The target is a DUF2087 domain-containing protein from Penicillium.

Target sequence: MLHGSDSGIPLLSHSIELLASRRQSVYPLSSAEIISEILTSGADPNQPYQGLNGKEQTPWLVVLDYLREADRRRWIEYYDTSEHGTSRLAVIISLFIQHGADPNGLLVETKFDPSASALEIITAIYRKYAAPEFGRLRQVLIEKGALEREGHGILYQVYGT

Starting binder sequence: MKSPELRAIIRAVKNGDVEEVVKLFLKEAEARGVDVSEVNVEKLSDKVIYALVAEYLSYLFPDFDPDEVDFRRL

Folding the sequences together gives this model.
């Protein structure tokens, strides 16, 4: 089949949506352990599929959209599942990057939101909360090839290095 | 009260039949539009399989009580 129909929502994307809608796993495993094994078993964090309204989606973009929403709602602190104070989302994002998530991942513009890259979202969170785990994620994205976008009002060009 | 599909999965878990648990779980996931083709489920540890099953059962079957089955003892 050269141009087959969508085969459905990847397990990785669906698992992220399930775990994001719950405060903690029903089973006594962390969300990070579950996601890590799914990724290690061969799930592609960049697997394209047809999302709502016919736009391309990937598991990585699902994570980024949730991260942006959590930041917008100021729920980052409420989503803490680590006894060491590390944000659960930061751990999941790190796992995605480790398994090849696109460092230039981009949430496209919608009627409610301007476009936003992974680097822009993570940098904004880092600057807002001064949370060191997000500073480390920002640096890893840059090392993996994340580029700042010119002419899109990227706040970090204004503030410099 | 529970659906036949839920009862079958619970029975397989209680019997420690991991292969049947995986088979039934994948069948229900695919029926709900979840694409499992890119994941080598055979590489998932038994405890992760049971954790995923517990999360999906809670989503798929509103009457599922996770305290009813001790997934950790398998």
């Amino acid at each position: 089949m050269l141009h087959g129909s969508d085969s459905g929502i990847p397990l990785l994307s669906h698992s992220i949506e399930l775990l994001a809608s719950r405060r903690q796993s029903v089973y006594p495993l962390s969300s990070a352990e579950i996601i890590s094994e799914i990724l290690t078993s061969g799930a592609d964090p960049n697997q394209p599929y047809q999302g709502l309204n016919g736009k391309e989606q990937t598991p990585w973009l699902v994570v980024l959209d949730y991260l942006r929403e959590a930041d917008r709602r100021r729920w980052i602190e409420y989503y803490d599942t680590s006894e060491h104070g590390t944000s659960r989302l930061a751990v999941i994002i790190s796992l995605f990057i480790q398994h090849g998530a696109d460092p230039n991942g981009l949430l496209v513009e919608t009627k409610f939101d301007p476009s936003a890259s992974a680097l822009e979202i993570i940098t904004a969170i880092y600057r807002k909360y001064a949370a060191p785990e997000f500073g480390r994620l920002r640096q890893v994205l840059i090392e993996k090839g994340a580029l700042e976008r010119e002419g899109h009002g990227i706040l970090y060009q204004v503030y410099g290095t | 009260m529970k659906s036949p599909e839920l009862r079958a999965i619970i029975r397989a878990v209680k019997n420690g039949d991991v292969e049947e648990v995986v088979k039934l779980f994948l069948k229900e996931a695919e029926a709900r539009g979840v694409d499992v083709s890119e994941v080598n489920v055979e590489k998932l540890s038994d405890k992760v399989i049971y954790a995923l099953v517990a999360e999906y059962l809670s989503y798929l079957f509103p009457d599922f009580d996770p305290d009813e089955v001790d997934f950790r003892r398998l």

All structures and binding outcomes here come from computation, and none has been measured.

What happens when the starting binder receives E38D/S45L/E55A/R72K? The predicted effect is strongly negative, so the starting design remains the parent sequence, the best so far and the basis for the next candidate. In it, loop residue S45 hydrogen-bonds to target E37, and E55 in helix 3 forms a salt bridge with target R22. Leucine and alanine cannot supply these side-chain bonds, but the candidate has no reliable modelled pose, and no single replacement can be blamed.

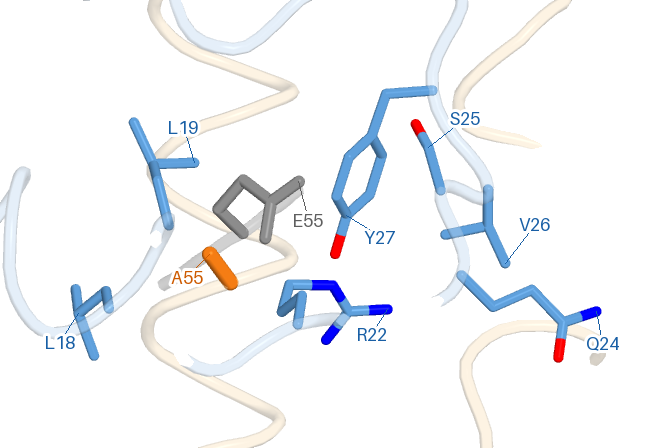
E55A near target L19, R22, S25 and V26, with the old side chain gray, the new one orange and target residues blue. Throughout, dashed lines are the polar contacts of just the one model drawn; the text follows the consensus of the predictions, so the two can differ.

How does the binder fare with V39L/L52F/Y56F/R72H? Here the predicted effect is strongly negative, and the parent sequence stays. In helix 3, L52 rests against target I34 and I38, while Y56 hydrogen-bonds to target H14. Phenylalanine adds bulk at the former and removes the hydroxyl at the latter. Either might matter, but the candidate's placement is too uncertain to tell.

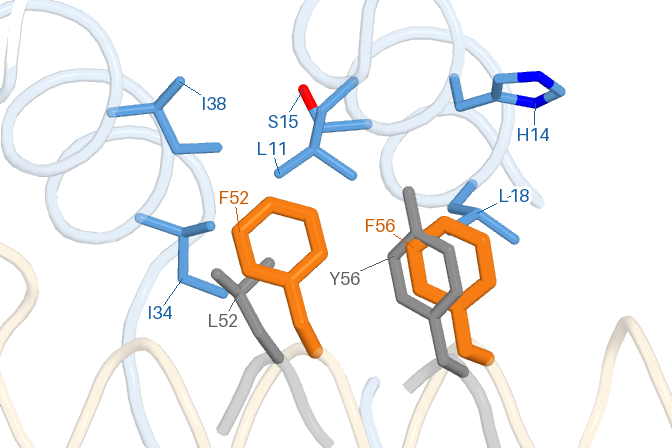
L52F and Y56F among target L11, H14, L18, I34 and I38.

What does E38Q/Y56H/S58P/F71W do? Its predicted effect is positive, and it becomes the parent sequence. Loop residue E38 sits near the like charge of target D44, whereas neutral Q38 hydrogen-bonds to that residue's backbone. H56 keeps the tyrosine's contacts and adds a hydrogen bond to target S15. P58 has no lasting target contact, and W71 lies against target Y27 without the former backbone bond. Less repulsion and better polar pairing are plausible reasons, though neither is tested alone.

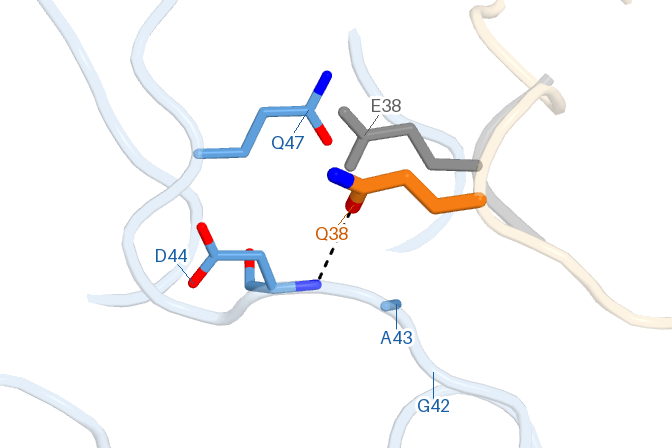
E38Q beside target G42, A43, D44 and Q47.

What follows from D35T/K43E/L52I/Y59L? The predicted effect is strongly negative, leaving the parent sequence unchanged. Its loop residue D35 bonds to the backbone of target I9 and L11 and also to Q47, while Y59 in helix 3 covers target H14 and L18. K43E puts a negative charge beside target S41, near the acidic E37, which could be unfavorable. With no dependable pose, the cause stays open.

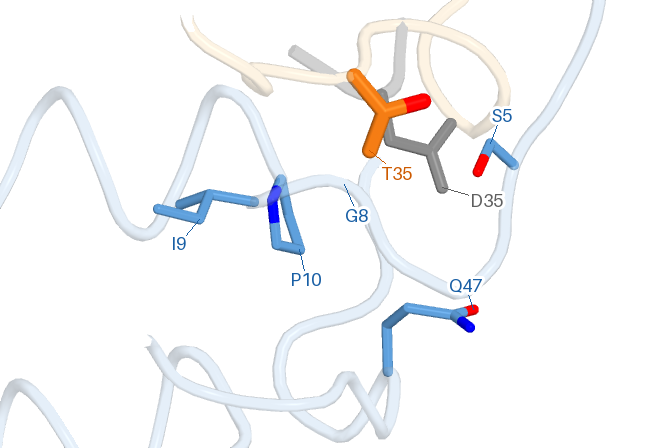
D35T near target G8, I9, P10 and Q47.

How does V34L/K43T/S45H/K47Y compare? This candidate has a strongly negative predicted effect and is dropped. In the binder's loop, L34 still meets target H14 but loses L11, T43 only grazes target S41, and H45 gives up the serine's hydrogen bonds to target E37. Y47 in helix 3 gains contact with target L29, apparently too little to make up for a loosened loop.

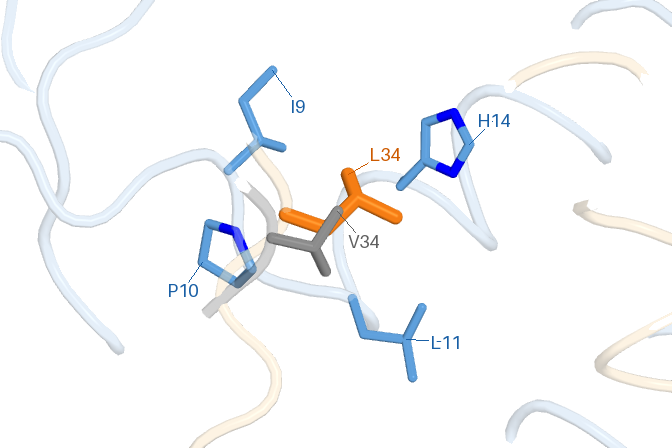
V34L next to target I9, P10, L11 and H14.

What about L44H alone? The predicted effect is strongly negative, so leucine stays. Binder L44 is a loop residue lying against target E37, and with histidine no convincing complex is modelled. A nonpolar side chain can pack along the carbon stem of a glutamate, and a rigid, polar ring may suit that role poorly.

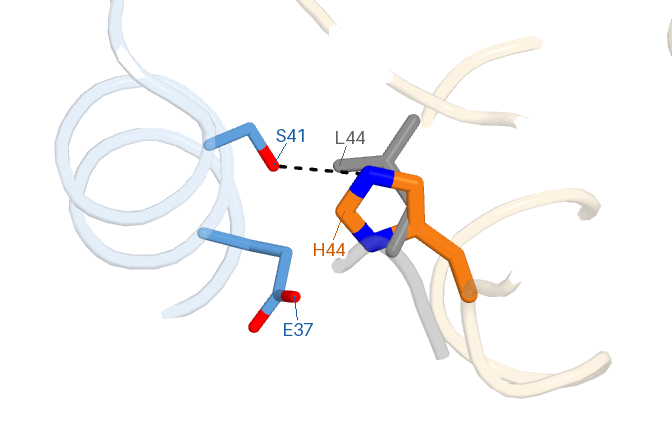
L44H beside target E37 and S41.

Where does L44A/K47Y/E55W/L74Y lead? It leads to a strongly negative predicted effect, and nothing is carried forward. W55 trades the salt bridge with target R22 for contacts with target L18, Q24, S31 and I34, and Y47 reaches target Y27 and L29. However, A44 no longer holds target E37, S45 loses its backbone bond there, and N40 and K43 come away from target S41. The added aromatic contacts do not seem to repay these losses in the loop.

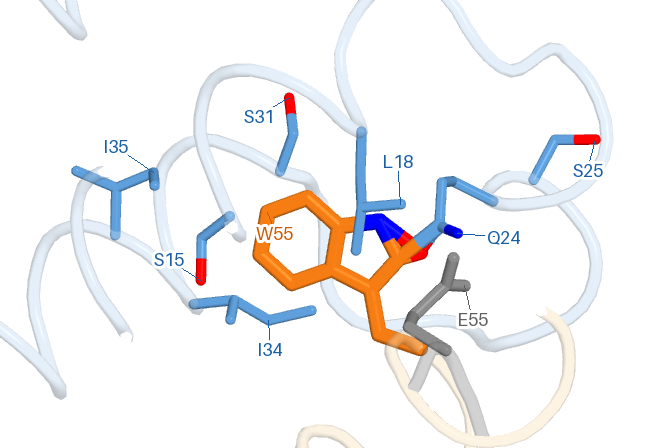
E55W among target L18, Q24, S31 and I34.

What is the result of E55L by itself? The predicted effect is positive, and the parent sequence now carries L55. This helix 3 position gives up its salt bridge with target R22 and instead nestles against target S15, L18 and L19, while binder L52 regains contact with target I38. Covering the target's leucines is probably worth more than the ion pair, which must compete with water.

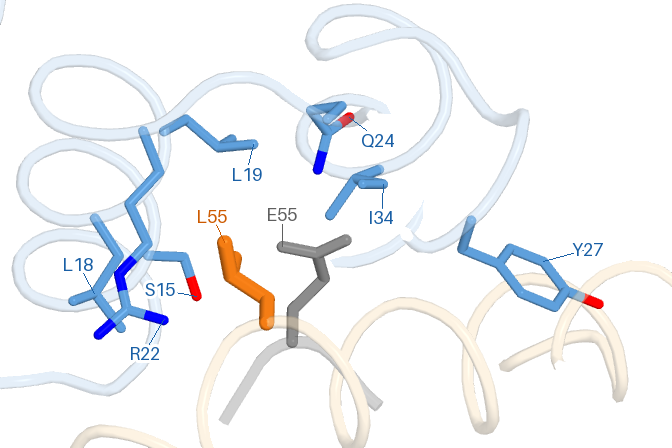
E55L among target S15, L18, L19 and R22.

How does D35S/L44N/S45D/L52V turn out? Its predicted effect is strongly negative, and it is set aside. Binder L44 and S45 both engage target E37, so these replacements remove nonpolar packing and put an acid next to an acid. V52 also shortens a side chain that reaches target I34 and I38. These are only suspects, since the model cannot place the candidate with confidence.

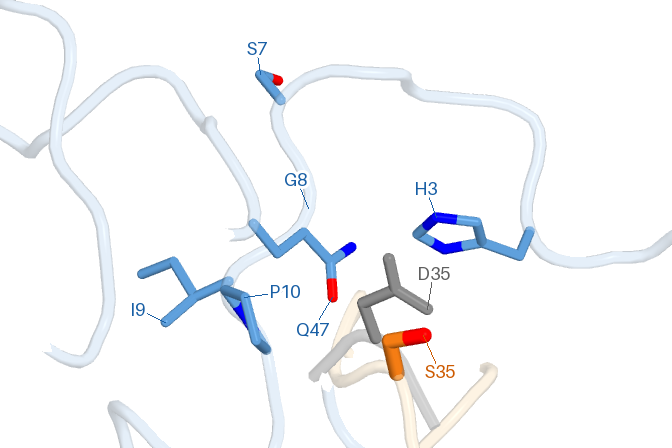
D35S near target S7, G8, I9 and Q47.

What comes of G33P/K43G/L55K/L74Y? The predicted effect is strongly negative, so the parent sequence stands. Loop residue G33 makes a backbone hydrogen bond with target I9, and proline both restricts the backbone and lacks an amide hydrogen. K55 would bring a charge to target L18 and L19. Either could do harm, but no trustworthy pose is available to show it.

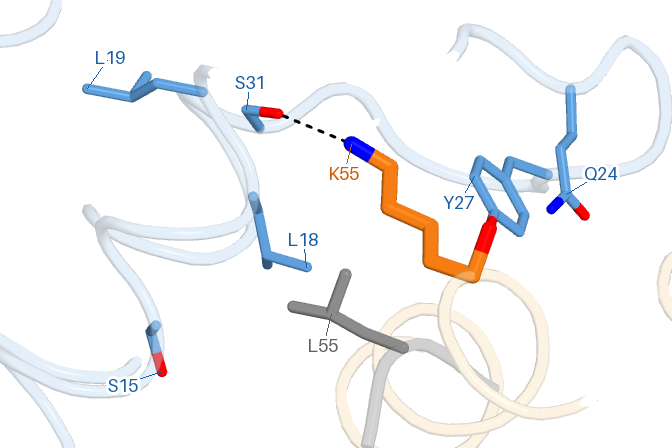
L55K near target S15, L18, L19 and Y27.

What does the single replacement L55F bring? It brings a strongly negative predicted effect, and L55 is retained. F55 keeps the contacts with target S15, L18 and L19 and adds Y27, yet binder S45 loses its hydrogen bonds to target E37. The larger ring may alter how the binder sits, at a cost elsewhere in the interface. Being hydrophobic is evidently not enough at this position.

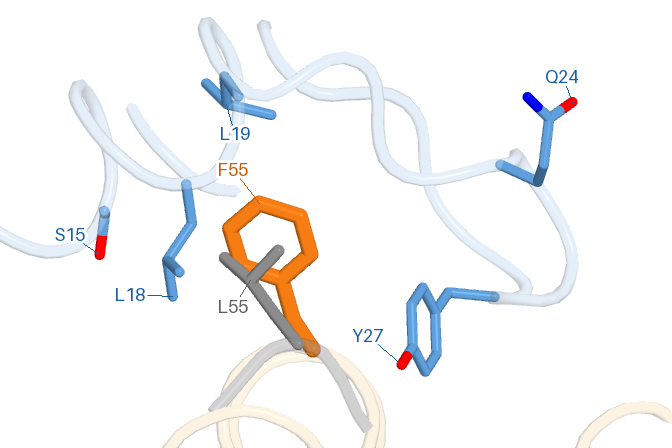
L55F among target S15, L18, L19 and Y27.

How does the binder respond to D35S/Q38Y/V39Q/H56T? The predicted effect is strongly negative, and the candidate is discarded. The pose shifts, with binder V36 taking over from V34 against target L11 and H14. S35 keeps only its backbone bond to target I9, Y38 moves from target D44 and Q47 to L11, and Q39 has no stable contact. T56 bonds to target H14 but not S15. The loop appears to slip out of register, though which replacement drives this is unclear.

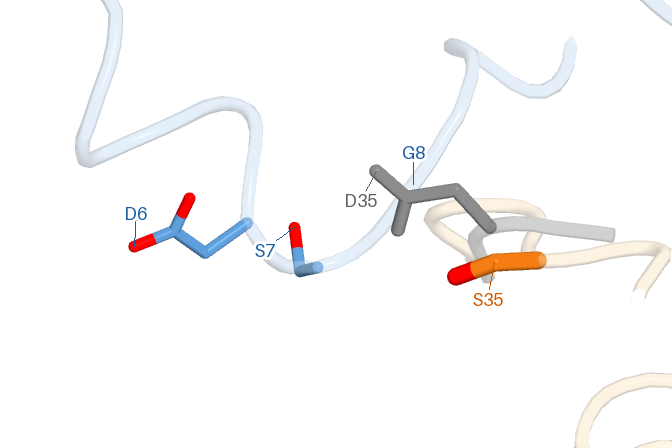
D35S near target D6, S7 and G8, with the old binder superimposed on the new pose.

What changes with V22A/V34I/V48A/A51S? The predicted effect is positive, and these replacements all join the parent sequence. Position 22 in helix 2 has no regular target contact before or after. Binder I34 keeps the valine's contacts with target L11 and H14, and A48 still meets target E37. S51 adds a hydrogen bond to the backbone of target L29. Binder K47 now reaches target P28, and A54 and L55 reach target Y27, suggesting that helix 3 fits more closely.

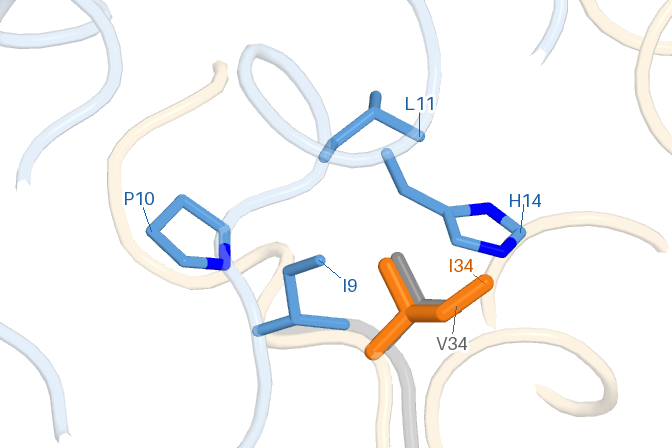
V34I next to target I9, P10, L11 and H14.

What if A48V restores the earlier valine? On its own, this has a negative predicted effect, so A48 stays. V48 touches target L29 as well as E37, but binder S51 loses its bond to target L29, K47 leaves target P28, and L44 leaves target S41. The branched side chain may hold helix 3 slightly away. In this setting, the small alanine appears to help its neighbors make their contacts.

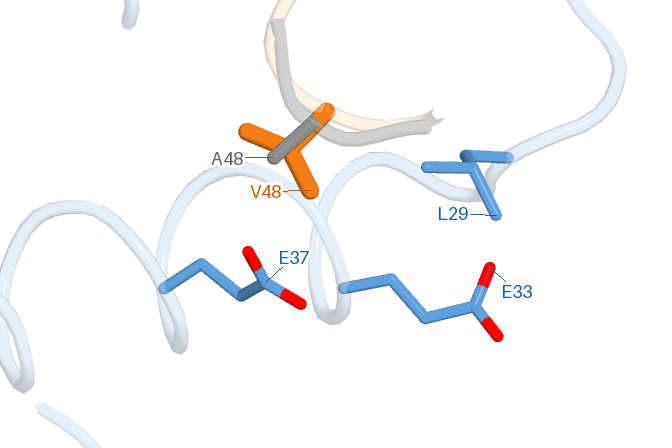
A48V near target L29, E33 and E37.

What does L44T do by itself? The predicted effect is negative, and the parent sequence keeps its leucine. L44 lies against target E37 and S41, which the shorter threonine only brushes. Binder N40 also loses its backbone bond to target S41, and Q38 its packing against target Q47. Taken with L44H, this suggests that leucine's reach and nonpolar surface help to seat the loop.

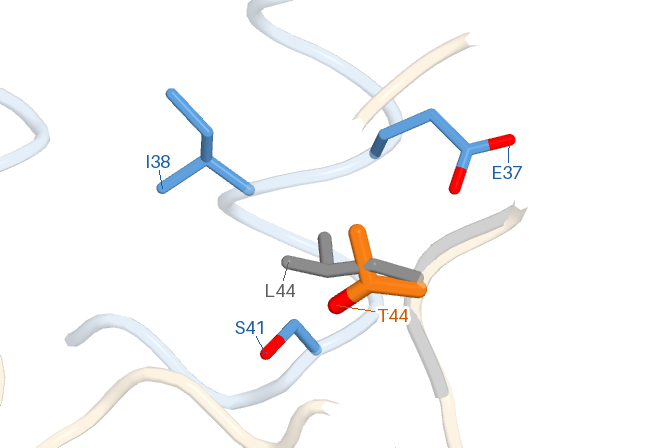
L44T beside target E37, I38 and S41.

How does D35Y/A48K/A54K/L74Q perform? Its predicted effect is strongly negative, and it is not adopted. Y35 keeps the backbone bonds to target I9 and L11 and spreads over target D6, G8 and P10, but no longer hydrogen-bonds to Q47. K48 touches target E37 without forming a salt bridge, K54 loses target Y27, and binder K43 and L44 lose target S41. Long lysines may fit poorly where alanines sit close to the target, although neither is tested separately.

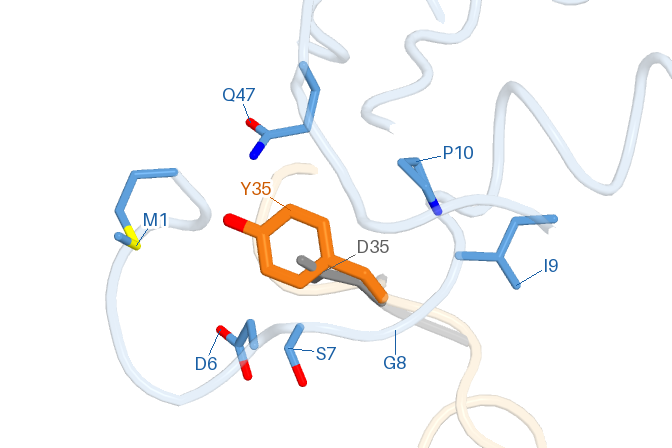
D35Y among target D6, G8, P10 and Q47.

The best design overall carries V22A/V34I/E38Q/V48A/A51S/E55L/Y56H/S58P/F71W. Its modelled interface is confident, and its predicted binding is much better than that of the starting design.

Final binder sequence: MKSPELRAIIRAVKNGDVEEVAKLFLKEAEARGIDVSQVNVEKLSDKAIYSLVALHLPYLFPDFDPDEVDWRRL

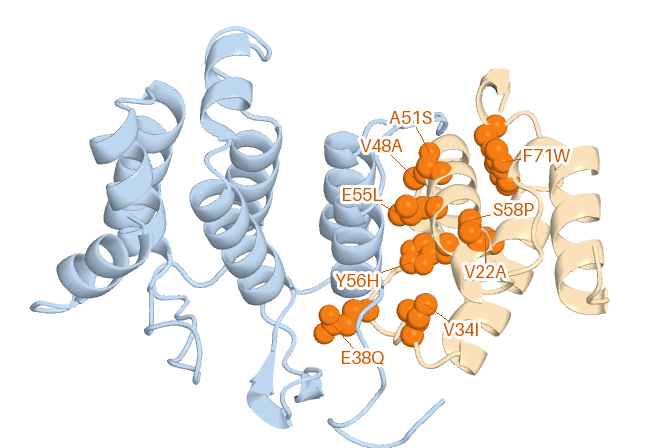
The final complex, with the target pale blue, the binder pale orange and side chains that differ from the start as orange spheres.

Against this target, the predictions favor a binder that engages through both its loop and helix 3. In the loop, G33, D35 and N40 make backbone bonds to target I9, L11 and S41, while binder I34 and V39 cover target L11. Neutral Q38 near target D44 and a small hydrogen-bonding S45 at target E37 appear to suit these acidic spots. In helix 3, S51 bonds to the backbone of target L29, L52 meets target I38, and H56 bonds to target H14 and S15, though these choices are never tested singly.

The clearest predicted preferences are for leucine at binder position 44, alanine at 48 and leucine at 55, the last against target L18 and L19. The predictions argue against histidine or threonine at 44, valine at 48, glutamate or phenylalanine at 55, and added bulk that gains a local contact at the expense of hydrogen bonds elsewhere.